Mutating a minibinder against a fungal LAGLIDADG endonuclease

The target, a LAGLIDADG homing endonuclease domain-containing protein from Pezizomycotina, has the sequence: MEKPTVLVSEIPDSNWLVGFVEAEGCFFISIYKSAASKLGYGVRLELIITQHTRDHQLIKILNKHLGCGYITTYKDKTWLQLTVAKFSDIYNIIIPLFNKFSLQGTKNLDFLDFVKAAELMKMKLHLTGEGLEKIRIIKAGMNRGR

The starting design, a minibinder of 67 residues, is: MTEEEEKLVEAFYQEVKEFIKYNPDENPLDFLEELGPYEDFKDVDFSNEEEAKKRILEYAKKKKAEQ

Co-folded model of the target and the binder:
């Protein structure tokens, strides 16, 4: 997969960031078993950007530009990840960014489904059986229909 | 306390403890609000293991009775 060419110290603008996420980012919906959850399941939304370890400075710049998320390095791996998973950051930073600067292709379709899940969670509908089932259907469409 | 209740109480408490350990700057009540049982725990100090587990047991019994 081709990467944008950017000097380590600079990201030109938000359009470059969007192009970078188009190339390297993934939107995930996770439904996990939880003893503390009223329904027995929680929902977690994530944006994950994976990069080769040699591009560590680039991913630090991305993190600073986004203003949210955390960088994870893995022992014995040649890649590292920037993860945004805090719901308030997803809803208030990530979603508005990609509404303003649209992704392309299948990544945009994944983003739109991700937004549908986020809106259900904002309304606390994931705490109902019906809402959780809607999120399961959305998640299944992301994995299968593209 | 039944075996099923003991398992639930321990799993619940460990889930909250894990959240606190890895999210020291966040309010654990916001975490519980996202999972649903905020009202049952809004006055609970999760650093007090004995009290927290007592309240989790009460919640588990209430939830079972509503089935």
């Amino acid at each position: 997969m081709e990467k944008p060419t950017v000097l380590v110290s600079e990201i030109p603008d938000s359009n470059w960031l969007v192009g970078f996420v188009e190339a390297e980012g993934c939107f995930f919906i996770s439904i996990y078993k939880s003893a503390a959850s009223k329904l027995g399941y929680g929902v977690r939304l994530e944006l994950i950007i994976t990069q080769h370890t040699r591009d560590h400075q680039l991913i630090k710049i991305l993190n600073k530009h986004l203003g949210c998320g955390y960088i994870t390095t893995y022992k014995d791996k040649t890649w590292l990840q920037l993860t945004v998973a805090k719901f308030s950051d997803i809803y208030n930073i990530i979603i508005p960014l990609f509404n303003k600067f649209s992704l392309q292709g299948t990544k945009n379709l994944d983003f739109l489904d991700f937004v549908k899940a986020a809106e259900l969670m904002k309304m606390k509908l994931h705490l109902t059986g019906e809402g959780l089932e809607k999120i399961r259907i959305i998640k299944a469409g992301m994995n299968r229909g593209r | 306390m039944t075996e099923e209740e003991e398992k639930l109480v321990e799993a619940f408490y460990q889930e909250v403890k894990e959240f606190i350990k890895y999210n020291p700057d966040e309010n654990p009540l916001d975490f519980l609000e996202e999972l649903g049982p905020y009202e049952d725990f809004k006055d609970v100090d999760f650093s007090n293991e004995e009290e927290a587990k007592k309240r989790i047991l009460e919640y588990a019994k209430k939830k079972k009775a509503e089935q």

The site centres on a target loop made of Ser34, Ala35, Ala36, Ser37 and Lys38. Around it lie Tyr32, Gly42, Val43, Arg44 and Tyr70 on strands, Ala85 and Lys86 in another loop, and Phe87, His126 and Leu127 in helices.

The binder lays its first helix along the central loop, with further contacts from the loop that follows and from its second and fourth helices. Each step mutates the incumbent, the best design so far, and is compared with it. Every structure and outcome here comes from computation, with no assay behind it.

We begin with histidine in place of Leu8 and isoleucine in place of Glu15, both in the binder's first helix. Leu8 rests against target Ala35, while Glu15 lies against target Ser34 and hydrogen-bonds to it and to the backbone of Ala35 and Ala36. With these installed, the binder is predicted to be far inferior, and it has no reliable placement on the target. Isoleucine cannot make the glutamate's hydrogen bonds, though histidine may share the blame.

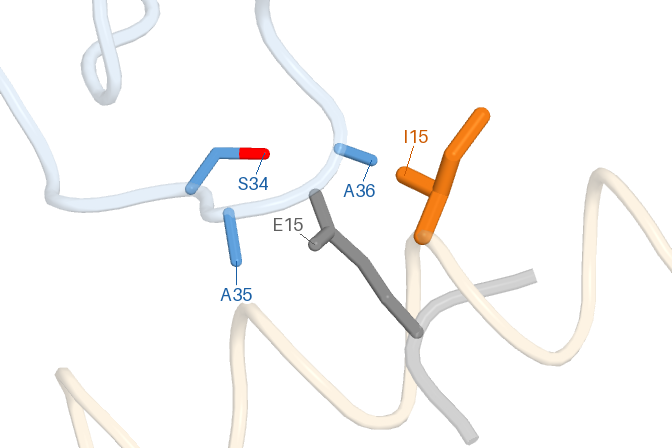
Isoleucine in place of Glu15 beside target Ser34, Ala35 and Ala36, with the old side chain gray, the new one orange and target residues blue. Each close-up shows one of several predicted models, with close polar atoms joined by dashes; the discussion ignores those that don't recur across predictions.

Next come arginine in place of Glu26, a loop residue touching target Lys86, and methionine in place of Leu35. This leucine, in the second helix, sits against target Ala36 and Ser37 and shares a backbone hydrogen bond with Lys38. Following these mutations, the modelled complex shows severely impaired binding and an uncertain geometry. A positive charge beside a lysine is the natural suspect, but methionine's effect cannot be separated out.

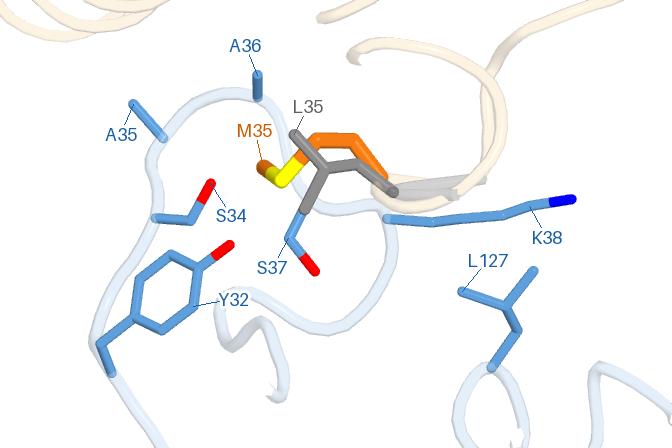
Methionine in place of Leu35, laid onto the earlier pose near target Ala36, Ser37 and Lys38.

The third step puts alanine in place of Glu34, whose backbone hydrogen-bonds to target His126, and glutamate in place of Leu35, the neighbour of target Ala36 and Ser37. Set against the incumbent, predicted binding is weaker, with no dependable pose. Alanine can still make a backbone bond, so I would look first at the carboxylate introduced where leucine makes close contact.

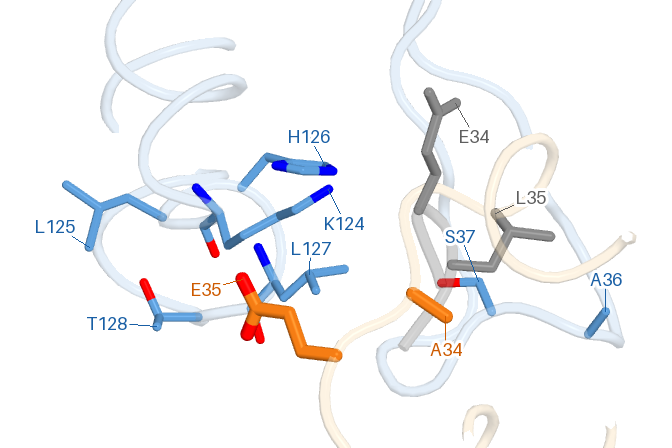
Alanine in place of Glu34 and glutamate in place of Leu35, laid onto the earlier pose near target Ala36, Ser37 and His126.

Now take glutamine in place of Glu15, alone, at the hydrogen bonds to target Ser34, Ala35 and Ala36. This variant is expected to bind much more weakly than the incumbent, and its position is unresolved. Glutamine has the same reach, but loses the charge and trades one acceptor oxygen for a donor. Backbone NH groups need acceptors, so the loop probably wants the whole carboxylate.

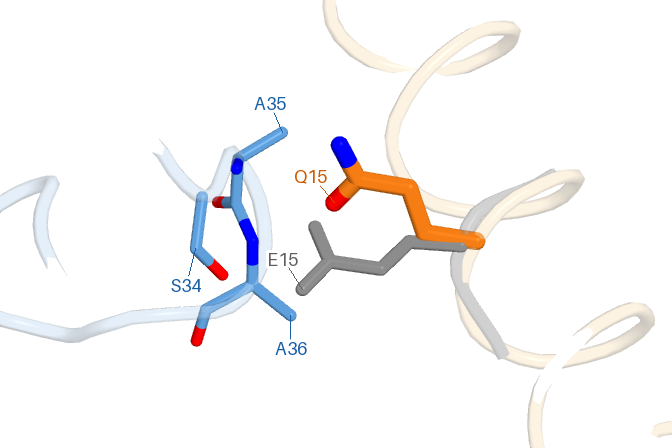
Glutamine in place of Glu15, laid onto the earlier pose beside target Ser34, Ala35 and Ala36.

Isoleucine in place of Ala11 alters a first-helix residue that only grazes target Ala35. Between variant and incumbent, the variant is computed to bind far more weakly. No convincing complex emerges. There may be room for little more than a methyl here, so that a branched side chain holds the helix off the loop.

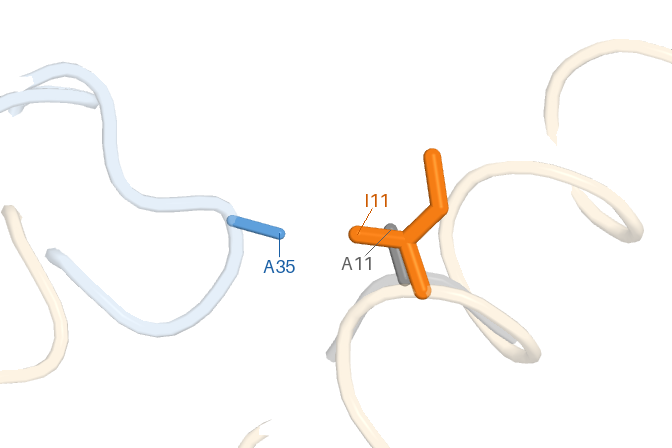
Isoleucine in place of Ala11, laid onto the earlier pose beside target Ala35.

Valine in place of Glu15 returns us to the partner of target Ser34 and the adjoining backbone. Against the target, this variant performs much worse than the incumbent in the prediction, and cannot be placed with confidence. Short and nonpolar, valine presumably leaves the loop's hydrogen-bonding groups unsatisfied.

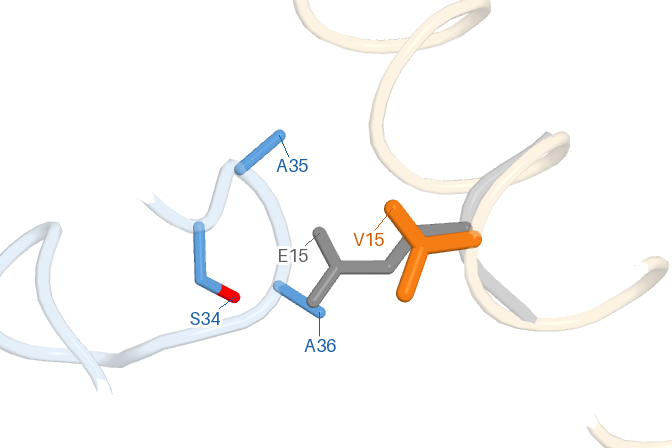
Valine in place of Glu15, laid onto the earlier pose beside target Ser34, Ala35 and Ala36.

The following step pairs arginine in place of Glu15, at target Ser34 to Ala36, with methionine in place of Glu34, whose backbone meets target His126. With both installed, the binder is predicted to prove greatly inferior, without a settled pose. Arginine offers donors where acceptors seem to be needed, which could suffice whatever methionine does.

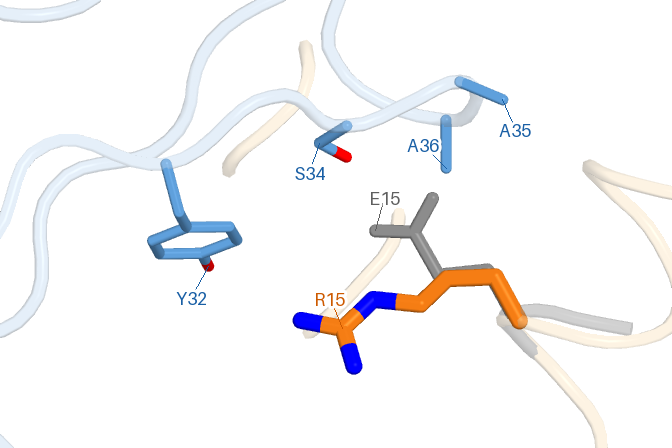
Arginine in place of Glu15, laid onto the earlier pose near target Tyr32, Ser34, Ala35 and Ala36.

Tryptophan in place of Phe12, whose ring lies over target Ala35 and Ala36, comes together with valine in place of Glu15, which bonds to their backbone. After these mutations, computed binding is badly impaired and the docking is unclear. Valine alone already does that, so we learn little about the larger ring.

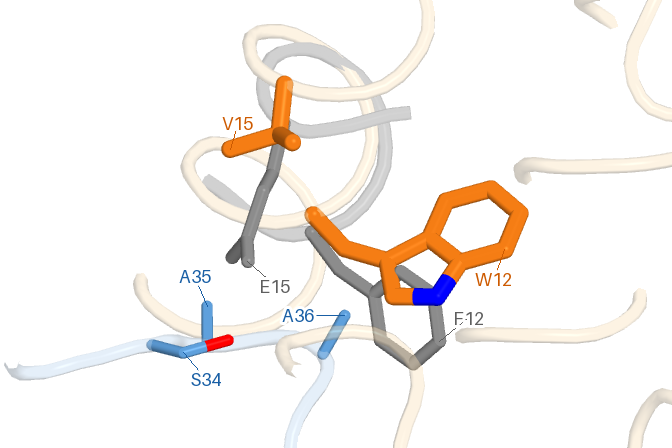
Tryptophan in place of Phe12 and valine in place of Glu15, laid onto the earlier pose beside target Ser34, Ala35 and Ala36.

Lysine in place of Glu15 and aspartate in place of Leu35 change the residues that meet target Ser34 to Ala36 and Ala36 to Lys38, respectively. Compared with the incumbent, the modelled binding is far weaker, and no trustworthy arrangement appears. Either mutation could be responsible, since lysine cannot accept the loop's hydrogen bonds and aspartate is costly to shield from water.

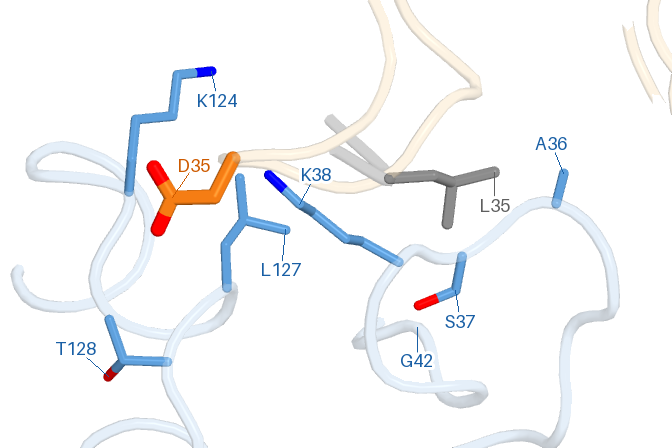
Aspartate in place of Leu35, laid onto the earlier pose near target Ala36, Ser37, Lys38 and Leu127.

Aspartate in place of Glu26 shortens the loop residue that touches target Lys86. The variant is expected to show stronger binding than the incumbent. Asp26 keeps that contact and adds a salt bridge to Lys86, while binder Tyr22 comes to rest on target Tyr70. In this setting the shorter side chain apparently positions its charge better. The Asp26 design becomes the incumbent.

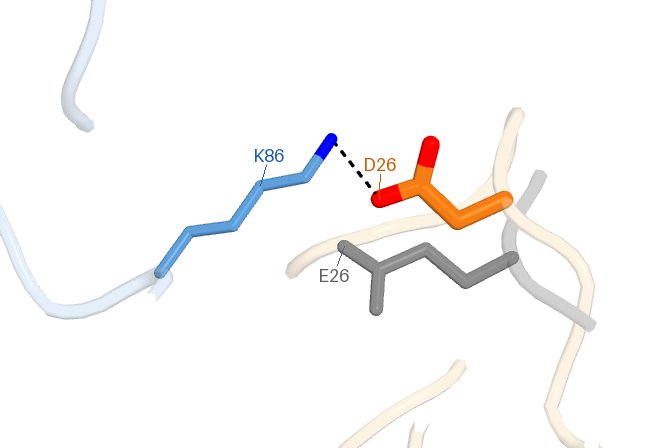
Aspartate in place of Glu26 beside target Lys86.

On that background we have glutamine in place of Leu8, now only brushing target Ala35, and glutamate in place of Gly36, a loop residue in slight contact with target Lys38 and Leu127. Of the two designs, the variant is predicted to bind much more weakly, with no well-defined pose. Such light contacts do not explain the loss, although the binder's loop may need glycine's backbone freedom.

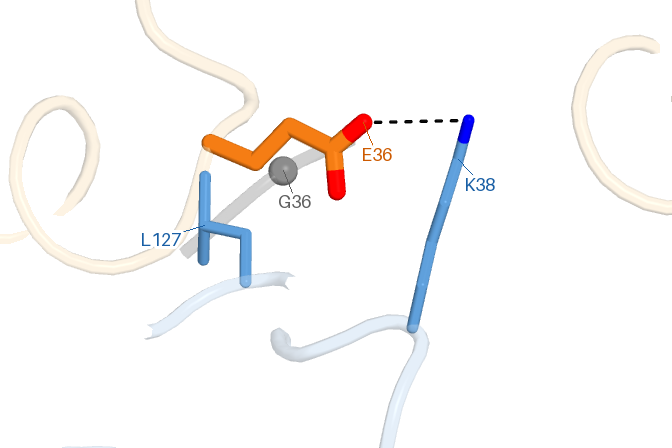
Glutamate in place of Gly36 near target Lys38 and Leu127.

Then come glutamate in place of Phe12, which covers target Ala35 and Ala36, and histidine in place of Tyr59, a fourth-helix residue at the fringe of target Lys38. In the calculation, this variant fares far worse than the incumbent, and its placement is doubtful. A carboxylate is a poor partner for alanine methyls, though either mutation might also disturb the binder's fold.

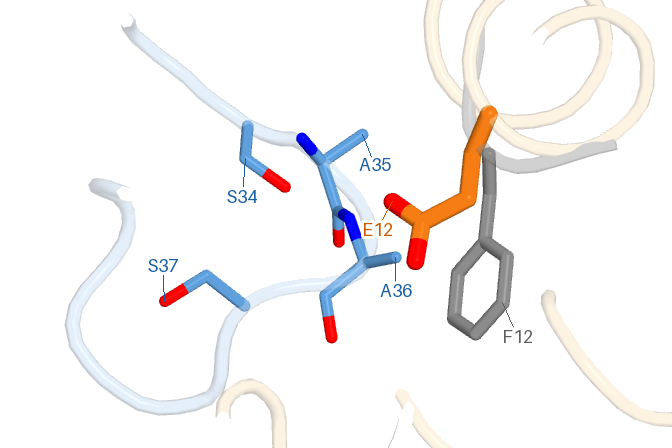
Glutamate in place of Phe12, laid onto the earlier pose near target Ala35 and Ala36.

Aspartate in place of Glu15 shortens the side chain that bonds to target Ser34, Ala35 and Ala36. With it installed, the binder is expected to be markedly inferior, and it finds no reliable pose. The charge survives, so reach is the likely problem. Taken with glutamine, this suggests that the position needs both the carboxylate and the length.

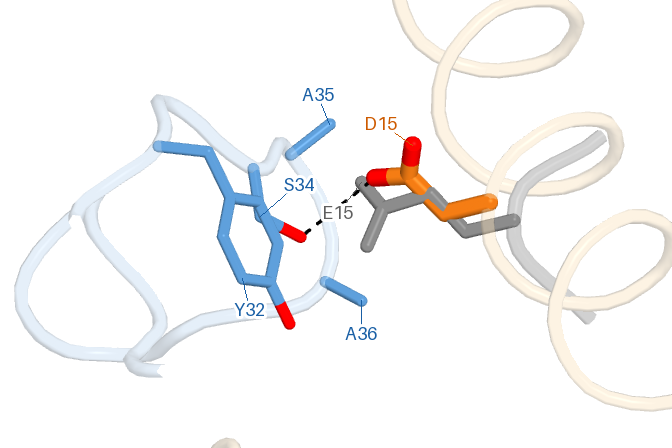
Aspartate in place of Glu15 near target Ser34, Ala35 and Ala36.

Aspartate in place of Leu8, at the edge of target Ala35, is combined with glutamate in place of Leu35, which leans on target Ala36 and Ser37. Following this pair, the complex shows greatly impaired binding in the model and no clear geometry. Both mutations put charge where there was hydrocarbon, plausibly at a cost, but neither is isolated.

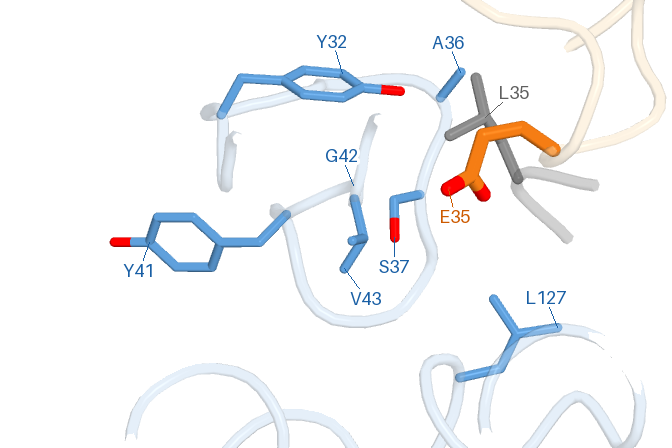
Glutamate in place of Leu35 near target Ala36, Ser37 and Leu127.

Next is isoleucine in place of Pro37, in the third helix, with arginine in place of Lys63, in the fourth. In the incumbent, Pro37 just reaches target Ala36, and Lys63 only skims target Ser37 and Lys38. Relative to that design, predicted binding is stronger. Ile37 remains a marginal contact, whereas Arg63 hydrogen-bonds to the backbone of target Ala35 and Ser37 and lies against Lys38. Its guanidinium, with several donors, suits exposed carbonyls and may account for the gain, though isoleucine could act through the fold.

The rest of the interface shifts too. Binder Pro24 and Asp25 take over from Tyr22 against target Tyr70, Asp26 moves its salt bridge from target Lys86 to Arg44, and Leu35 loses contact with target Ala36. Both mutations are carried forward.

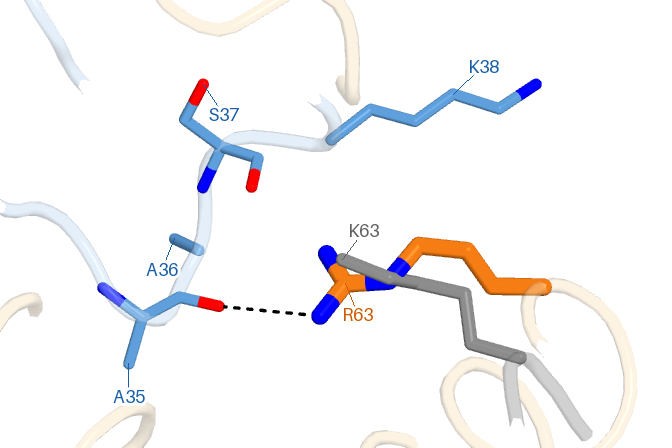
Arginine in place of Lys63 beside target Ala35, Ala36, Ser37 and Lys38.

Glutamate's site on target Ser34, Ala35 and Ala36 now receives phenylalanine in place of Glu15. This variant is expected to bind far more weakly than the incumbent, and no credible pose is found. An aromatic ring offers surface, but evidently no substitute for a correctly placed carboxylate.

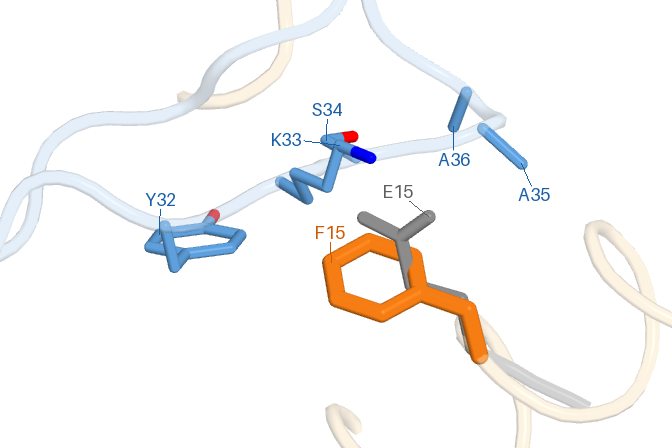
Phenylalanine in place of Glu15, laid onto the earlier pose near target Ser34, Ala35 and Ala36.

Now consider glutamate in place of Asp26 together with arginine in place of Glu33, in the second helix. Asp26 forms a salt bridge with target Arg44 and touches Lys86, while Glu33 lies against target Lys124 and forms a salt bridge with it. Between variant and incumbent, the variant is computed to bind more tightly. Glu26 keeps the bridge to Arg44, and both hydrogen-bonds to and rests against target Tyr70. Arg33 makes no persistent target contact. Binder Asp30 now meets target Lys86, and Pro24 leaves Tyr70.

This restores the starting residue at position 26, but in changed surroundings. Aspartate suited Lys86 earlier, whereas the longer side chain may better serve Arg44 and Tyr70 together. Arg33 could contribute indirectly, so the credit is shared, and both mutations enter the incumbent.

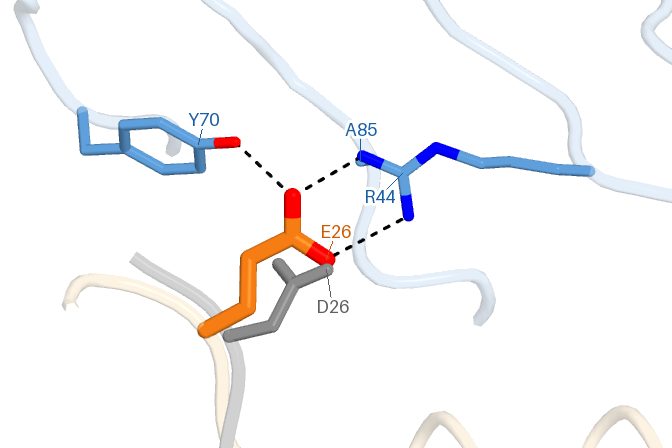
Glutamate in place of Asp26 near target Arg44, Tyr70 and Ala85, with the old binder laid onto the new pose.

Glutamine in place of Glu26 alters the residue that pairs with target Arg44 and bonds to Tyr70. Against the target, the variant is predicted to perform far worse than the incumbent, with no secure placement. An amide can hydrogen-bond but cannot form a salt bridge, so negative charge seems to be what the favoured residues here have in common.

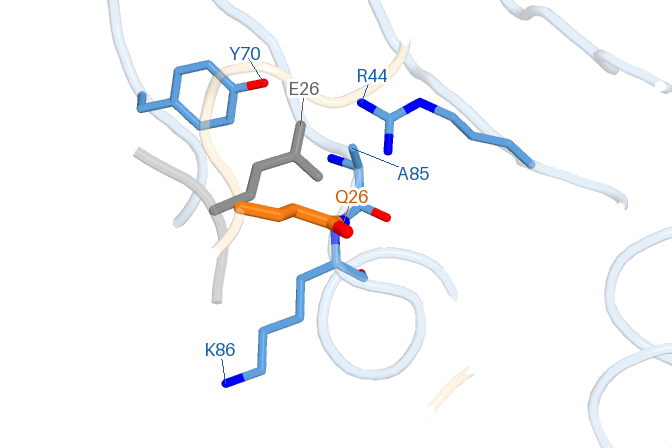
Glutamine in place of Glu26, laid onto the earlier pose near target Arg44, Tyr70 and Lys86.

The best design overall is therefore the one carrying Arg33, Ile37 and Arg63, with glutamate back at position 26. It is predicted to bind far better than the start, through a confidently modelled interface. Its sequence is: MTEEEEKLVEAFYQEVKEFIKYNPDENPLDFLRELGIYEDFKDVDFSNEEEAKKRILEYAKKRKAEQ

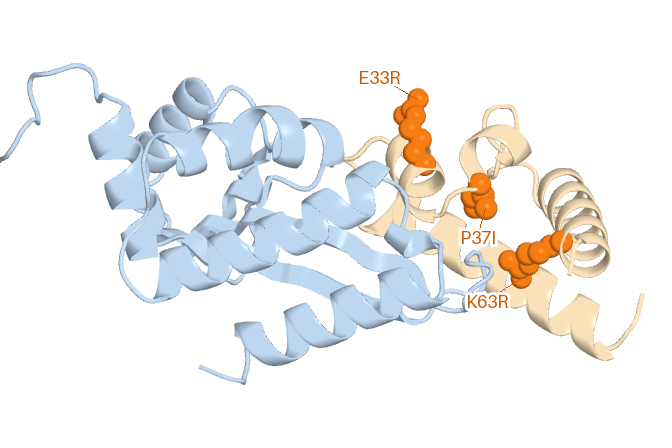
The whole final complex, with the target pale blue, the binder pale orange and side chains that differ from the start as orange spheres.

For this target, the predictions favour a close fit around the loop from Ser34 to Lys38. Binder position 15 wants glutamate, bonding to target Ser34 and the backbone of Ala35 and Ala36; glutamine, aspartate, valine and phenylalanine each lose heavily alone. Position 11 is best left small, and Leu8 and Phe12 supply nonpolar cover for the target's alanines. Further along, the favoured design has Arg63 bonding to the backbone of target Ser37, Glu66 in a salt bridge with target Lys38, and the backbone of Glu34 bonded to target His126.

The predictions also favour an acid at binder position 26, facing the target's basic Arg44 and Lys86, with the better length apparently depending on the pose. In the best design it is a glutamate engaging Arg44 and Tyr70, supported by binder Asp25 against Tyr70 and Asp30 against Lys86. Avoid removing the negative charge at 15 or 26, shortening 15, or adding bulk at 11. Polar or charged replacements for binder Leu8, Phe12, Leu35 and Gly36 also look unpromising, though these were seen only alongside other mutations.